# Shaping a minibinder for a putative restriction endonuclease domain

A surface that mixes charged side chains, exposed backbone and nonpolar patches poses a chemical problem: a binder must cover the greasy parts while replacing the hydrogen bonds that polar groups lose when water leaves. The target here, a putative restriction endonuclease domain-containing protein from Planctomycetaceae, has such a surface. All structures and effects come from comparing computer-predicted interfaces, and none is measured.

Target sequence: MIQQAMTAEEFSLKRSDLPDAGQWAELVRGVPVTLQPPDLEHGTIVLNLSKAFSAYVHTEMNGYPCFDLGLKLESSPDTILYPAISYFTEGERFSEMDNDYTDSTPTVVVDLATTGDRRAGISERISLYLKTGVQSVWIADPNARTIHILRKTNHSAIRLDENDILNGAPDLQGFRIKVAQIFADPDWA

Starting binder, a helical protein of 64 residues: MSYADYTRREYRVGMAVAHEFLVDIFKKGKSVAEITEEDVEEAKKSLNPERQELLVKFLAFLKQ

Predicted starting complex, target first:
Amino acid sequence: MIQQAMTAEEFSLKRSDLPDAGQWAELVRGVPVTLQPPDLEHGTIVLNLSKAFSAYVHTEMNGYPCFDLGLKLESSPDTILYPAISYFTEGERFSEMDNDYTDSTPTVVVDLATTGDRRAGISERISLYLKTGVQSVWIADPNARTIHILRKTNHSAIRLDENDILNGAPDLQGFRIKVAQIFADPDWA
Amino acid sequence: MSYADYTRREYRVGMAVAHEFLVDIFKKGKSVAEITEEDVEEAKKSLNPERQELLVKFLAFLKQ
């Protein structure tokens, strides 16, 4: 089947016509691509990181996280990816919450290698984020229970295991979390 | 809680609202265990009805 390149605007308007009403669809060079729904481990990681970001914002660092916000990373043809977390250190706090996607570039992207399709595509996603201007990409892998950090200024990946501390410096100065806590079952009740 | 229970927008907005609430709780010097019904009702005053519902749902989700 020959598909015409879909624009970001068309994608937003026609999302409900896609499988699962486009719930897990992304736009890749004008072609809608449906991912598997996030699994329980995906949710656990996002939950734990959201708590850490809440604590970080409390210490009066500028910025805010967005969850499952679309990033328009390429134009003509358009690409919109939806990383699990995008952290912005500039702009009006939470201004992106009501938008499906943004042209703004976050400082940090956290993406998750949780399902097979997400895992298979992770290298291309990292390249697009960094190319667009994202300063640091954090990849969480629940199978390995590792975090990989890839920075725009240094393409060598830093691999962290459960005993290590994920340090957000210099991009998120003052952000710290033990990697084991990212993968831990929530004990908050 | 399954992501299939929420649209992409509901998830994005719900997580953001819950995150803002937790930041506010921490600024008051409270732990998560010290969150009260009154804290939630106060937070609702600044939210439209959709966001009020999402706050309650996503606080429950975060506690799972």
């Amino acid at each position: 089947m020959i598909q015409q390149a879909m624009t970001a605007e068309e994608f937003s308007l026609k999302r409900s016509d896609l499988p699962d009403a486009g719930q897990w669809a992304e736009l890749v060079r004008g072609v809608p691509v449906t991912l598997q729904p996030p699994d329980l481990e995906h949710g656990t990681i996002v939950l734990n990181l959201s708590k850490a970001f809440s604590a970080y914002v409390h210490t009066e660092m500028n910025g805010y996280p967005c969850f499952d916000l679309g990033l328009k990373l390429e134009s003509s043809p358009d690409t919109i990816l939806y990383p699990a977390i995008s952290y912005f250190t500039e702009g009006e706090r939470f201004s992106e919450m009501d938008n499906d996607y943004t042209d703004s570039t976050p400082t940090v992207v956290v993406d998750l290698a949780t399902t097979g399709d997400r895992r298979a595509g992770i290298s291309e996603r990292i390249s697009l984020y960094l190319k667009t201007g994202v300063q640091s990409v954090w990849i969480a892998d629940p199978n390995a229970r590792t975090i990989h950090i890839l920075r725009k200024t240094n393409h060598s990946a830093i691999r962290l295991d459960e005993n290590d501390i994920l340090n957000g410096a210099p991009d998120l100065q003052g952000f710290r979390i033990k990697v084991a806590q990212i993968f831990a079952d929530p004990d908050w009740a | 809680m399954s992501y299939a229970d929420y649209t992409r927008r509901e998830y994005r907005v719900g997580m953001a609202v819950a995150h803002e609430f937790l930041v506010d709780i921490f600024k008051k010097g409270k732990s998560v265990a010290e969150i009260t019904e009154e804290d939630v009702e106060e937070a609702k005053k600044s939210l439209n009805p959709e966001r009020q519902e999402l706050l309650v749902k996503f606080l429950a989700f975060l506690k799972q």

Each design mutates the working design, meaning the best one so far, and is compared with it.

## Phe26Tyr

Binder Phe26, on helix 1, rests against target Ser54, Ala55 and His58. Tyrosine is predicted to be tolerated, and the working design stays unchanged. The ring keeps the same neighbours, so its hydroxyl seems to add little.

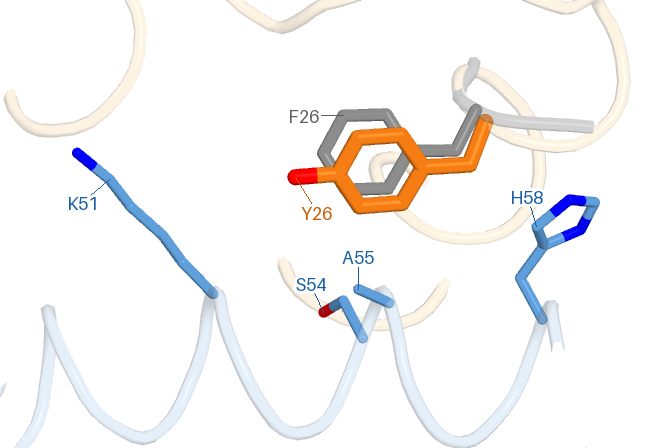
Phe26Tyr, with the old side chain in gray, the new in orange, and target Lys51, Ser54, Ala55 and His58 in blue. In every panel, a dashed line is a polar contact in that particular model; the description keeps to bonds found in a majority of the models.

## Glu20Asn

On the same helix, Glu20 forms a salt bridge with target Arg93 and touches Phe94. With asparagine, computed binding is about level, and Glu20 stays. Asn20 still meets Phe94 but loses the bridge, which apparently contributes little.

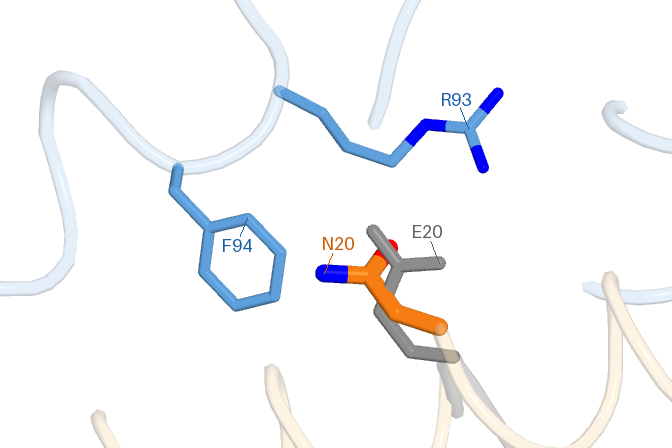
Glu20Asn beside target Arg93 and Phe94.

## Phe26Tyr/Phe61Leu

Binder Phe26 lies against target Ser54, Ala55 and His58, while Phe61, on binder helix 3, only grazes target Leu47. The pair of mutations is predicted to be advantageous, and both enter the working design. Tyr26 keeps the old contacts, and Leu61 settles against Leu47. Since Phe26Tyr alone changes little, the gain probably reflects a better fit of leucine, alone or together with the tyrosine.

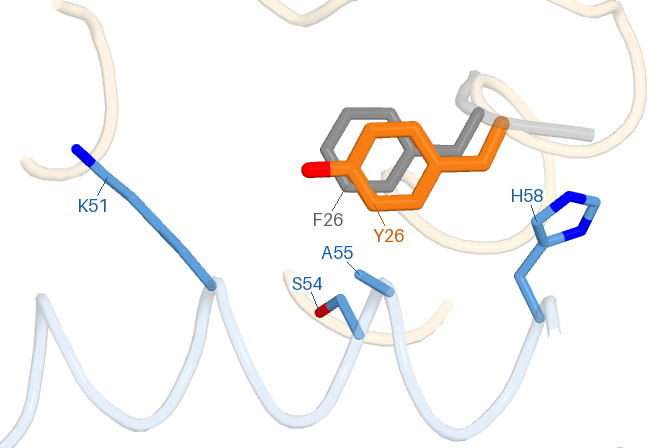
Phe26Tyr among target Lys51, Ser54, Ala55 and His58.

## Arg8Ser/Arg51Phe

Arg8, early in binder helix 1, forms a salt bridge with target Asp68, hydrogen-bonds to the backbone of Gln23 and Ala25, and touches Trp24 and Tyr82. Binder Arg51, on helix 3, pairs with target Asp98. Computed binding goes down, and neither mutation is kept. The model cannot place this binder reliably. Losing the charges is a plausible cause, but the two effects cannot be separated.

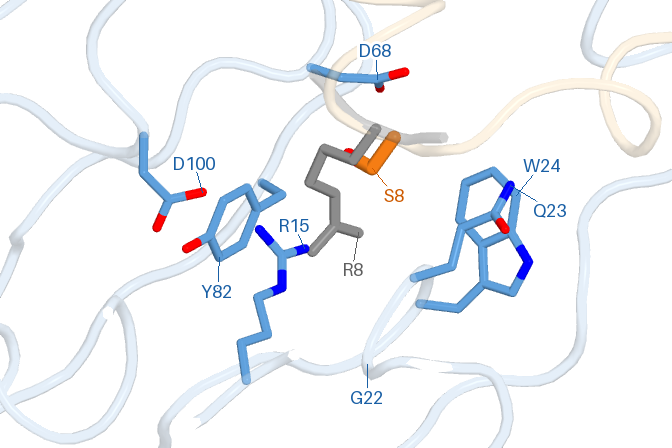
Arg8Ser with target residues including Gln23, Trp24, Asp68 and Tyr82.

## Tyr6Gln

Tyr6, in the binder's opening loop, makes a backbone hydrogen bond with target Gln23. Glutamine is predicted to weaken binding, so tyrosine stays. Gln6 has no persistent target contact. A backbone bond needs no particular side chain, so the effect may come through the shape of the loop.

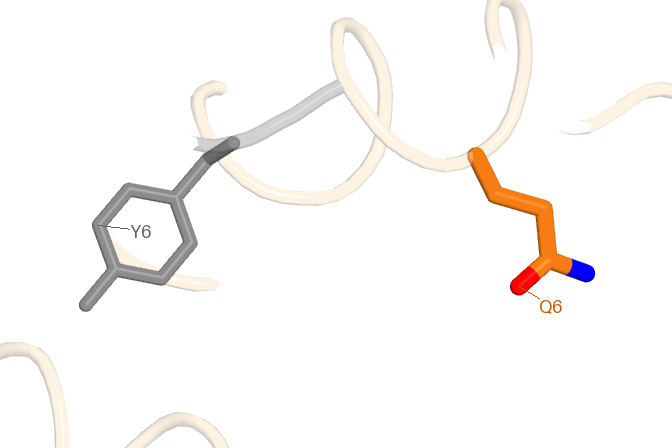
Tyr6Gln, with the old binder laid onto the new pose and no target residue near enough to draw.

## Arg8Leu

Binder Arg8, which links target Asp68 to the backbone around Gln23, now changes on its own. Leucine is predicted to be severely damaging and is not adopted. No dependable bound structure emerges. A hydrocarbon side chain offers neither charge nor hydrogen bonds, which probably leaves this polar patch without a partner.

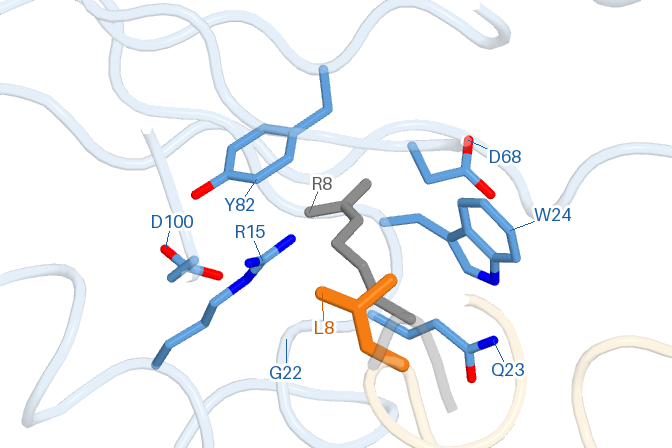
Arg8Leu with target residues including Arg15, Gln23, Asp68 and Tyr82.

## Tyr6Lys/Leu22Phe

Binder Tyr6 has its backbone bond with target Gln23, and Leu22, on binder helix 1, touches target Ser54. The double mutant is far less likely to bind, by the model, and is set aside. Its placement is uncertain. A disturbed loop or crowding by the larger ring could be responsible, but neither mutation is tested alone.

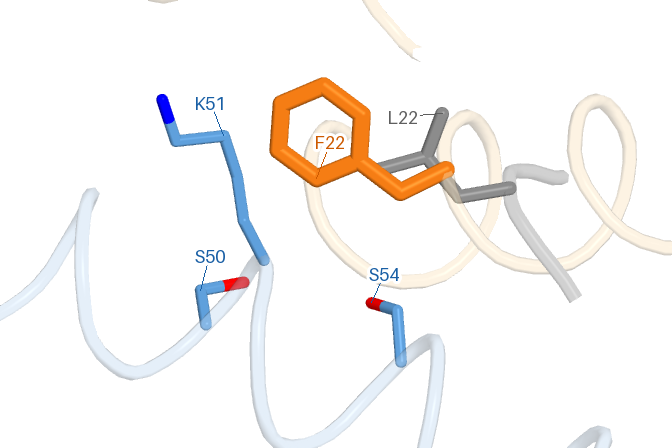
Leu22Phe near target Ser50, Lys51 and Ser54.

## Arg8Gly

This mutation removes the side chain with which binder Arg8 reaches target Asp68 and the Gln23 and Ala25 backbone. Computed binding goes down, and arginine remains. Gly8 merely brushes target Gln23, Trp24 and Asp68. Binder Arg12 gains a hydrogen bond to the Asp68 backbone while shedding other contacts, which apparently does not replace the lost polar network.

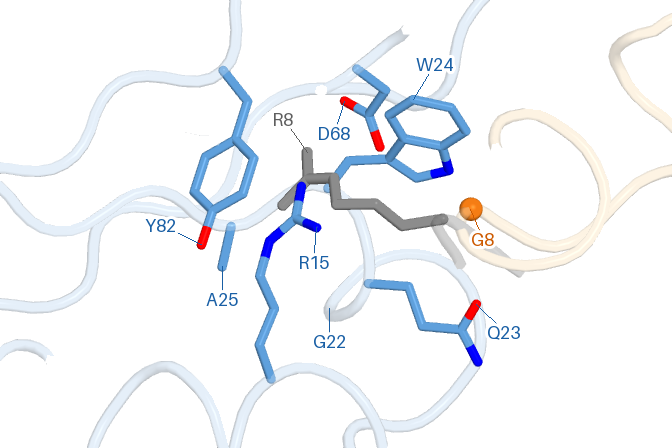
Arg8Gly with target residues including Gln23, Trp24, Ala25 and Asp68.

## Arg12Met

Arg12, on binder helix 1, pairs with target Asp100, hydrogen-bonds to the backbone of Met97 and Asn99, and lies against Phe67 and Leu69. Methionine is predicted to be damaging and is dropped. The model finds no convincing arrangement for the complex. Methionine is long but uncharged, suggesting that arginine's polar tip matters here.

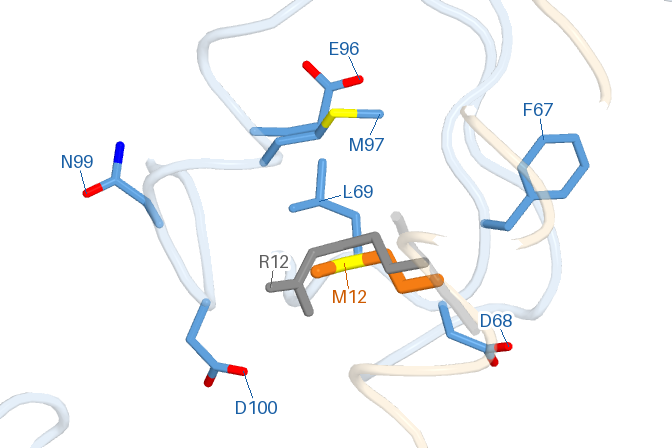
Arg12Met with target residues including Phe67, Met97, Asn99 and Asp100.

## Ala18Leu

Ala18, midway along binder helix 1, has no lasting contact with the target. Leucine is predicted to strengthen binding and joins the working design. It only skims target Leu47, while binder His19 gains contact with target Phe67, and binder Leu22 with target Lys51. The slight direct contact hardly explains the gain, which may come from how the helix sits.

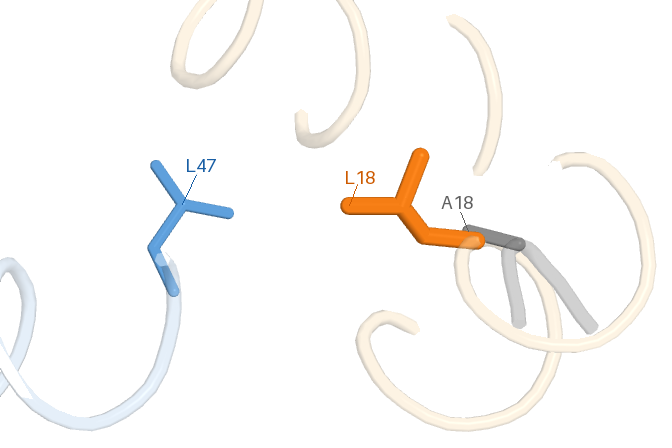
Ala18Leu near target Leu47.

## Tyr11Arg

In the working design, Tyr11 on helix 1 leans on target Val46. With arginine, computed binding goes up sharply, and the mutation is carried forward. Arg11 forms a salt bridge with target Asp68, hydrogen-bonds to the Gln23 backbone and lies against Trp24. Binder Tyr3 also gains contacts with target Val46 and Asp68. A long, positive hydrogen-bond donor seems well matched to a site offering a carboxylate, a backbone carbonyl and an aromatic ring.

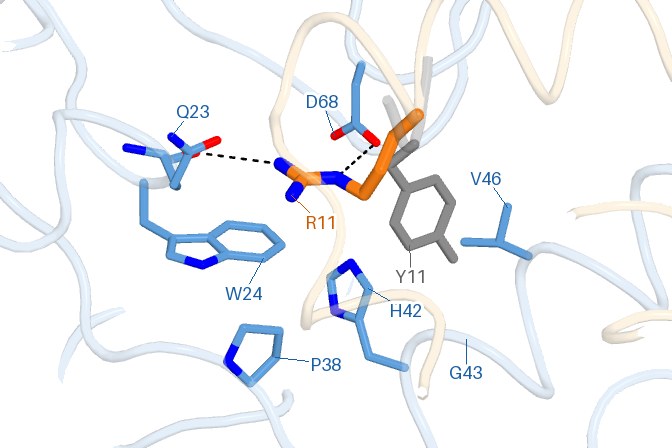
Tyr11Arg with target residues including Gln23, Trp24, Val46 and Asp68.

## Ala4Ile

Ala4, in the binder's opening loop, touches target Pro38. Isoleucine is predicted to be tolerated, without enough benefit to be kept. It additionally reaches target Trp24, Leu40 and His42, and the contacts do not explain why this wider reach brings no clear gain.

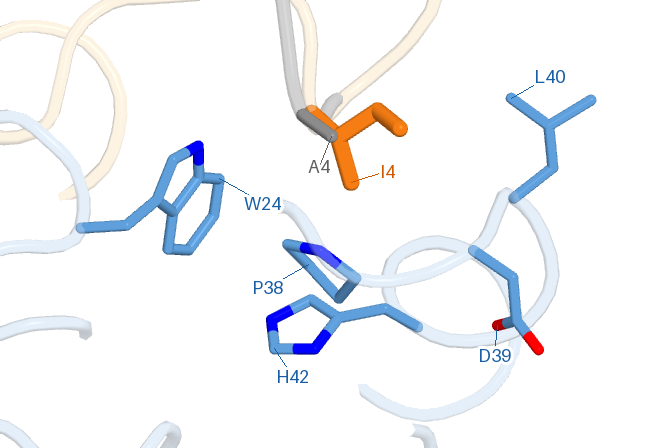
Ala4Ile among target Trp24, Pro38, Asp39, Leu40 and His42.

## Arg8Leu alongside Arg11

Binder Arg8 still bonds to the backbone of target Gln23 and Ala25 and touches Tyr82, close to the like charge of Arg15, but it no longer pairs with Asp68. Leucine leaves computed binding about the same, and the working design retains arginine. Leu8 rests against target Arg15, Asp68 and Tyr82. The contrast with the earlier Arg8Leu design probably arises because binder Arg11 now satisfies Asp68 and the Gln23 backbone. A residue's importance can depend on its neighbours.

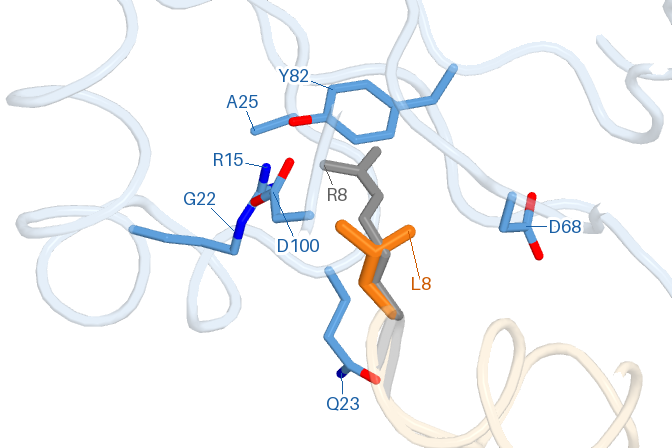
Arg8Leu with target residues including Arg15, Ala25, Asp68 and Tyr82.

## Tyr26Trp

Binder Tyr26 covers target Ser54, Ala55 and His58. The tryptophan design is about as likely to bind, by the model, so tyrosine stays. Trp26 keeps these neighbours and hydrogen-bonds to Ser54, but binder His19 loses its own bond to that serine. The exchange may simply cancel out.

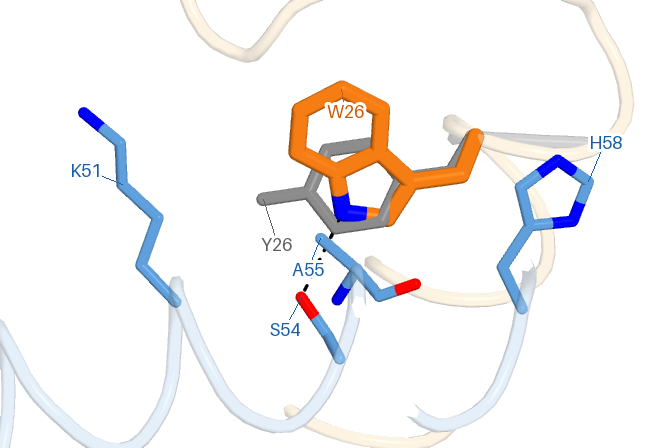
Tyr26Trp beside target Lys51, Ser54, Ala55 and His58.

## Arg51Lys

Binder Arg51 touches target Met97 and forms a salt bridge with Asp98. Lysine is predicted to be tolerated but is not carried forward. It keeps the Met97 contact without the bridge, suggesting that this ion pair is dispensable.

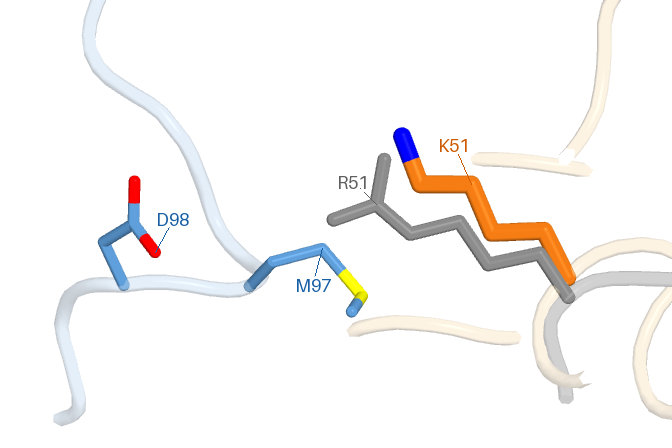
Arg51Lys beside target Met97 and Asp98.

## Tyr3Asn/Met15Leu

Tyr3, in the binder's opening loop, lies against target His42, Gly43 and Val46 and hydrogen-bonds to Asp68. Binder Met15, on helix 1, touches target Leu47 and Phe67. Together the mutations are predicted to weaken binding, and neither is kept. Asn3 shifts to target Trp24, Pro38 and the Asp39 backbone, while binder Leu15 meets target Val46 and Phe67. Losing the tyrosine's contacts or the methionine's flexible fit could each contribute.

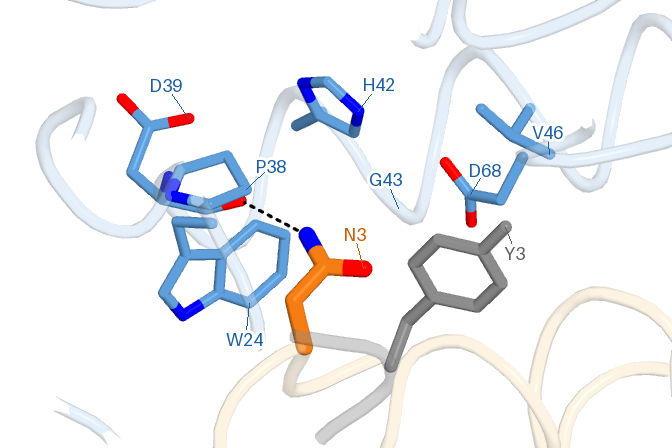
Tyr3Asn with target residues including Trp24, Asp39, His42 and Asp68.

## What this target wants from a binder

The best design overall is Tyr11Arg/Ala18Leu/Phe26Tyr/Phe61Leu. It has a confidently modelled interface and is predicted to bind far better than the start.

Its sequence: MSYADYTRRERRVGMAVLHEFLVDIYKKGKSVAEITEEDVEEAKKSLNPERQELLVKFLALLKQ

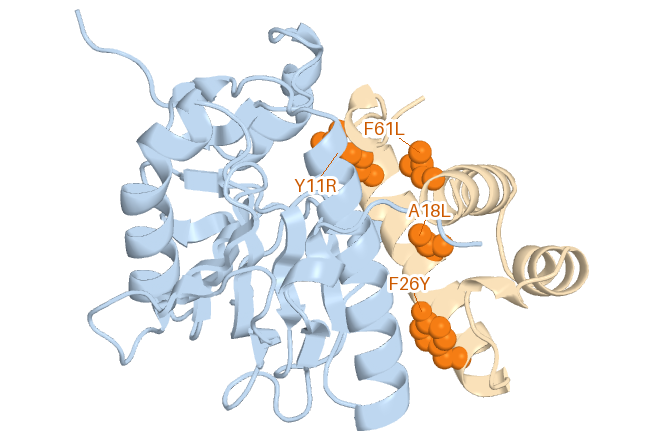
The whole final complex, with the target pale blue, the binder pale orange and side chains that differ from the start as orange spheres.

The predictions favor arginine at binder position 11, facing target Asp68 and the Gln23 backbone, and at position 12, facing target Asp100 and nearby backbone. Binder position 8 favors arginine too, although it accepts leucine in the design carrying Arg11.

Near target Leu47, they favor leucine at binder positions 18 and 61, the latter tested only with Tyr26. Phenylalanine, tyrosine and tryptophan all appear to suit position 26, and the salt bridges of binder Glu20 and Arg51 each seem optional.

The changes to avoid, by the model, are leaving target Asp68 without a positive partner and replacing binder Arg12 with methionine or Tyr6 with glutamine. Keeping binder Tyr3, Met15 and Leu22 is prudent, although that evidence comes only from paired mutations.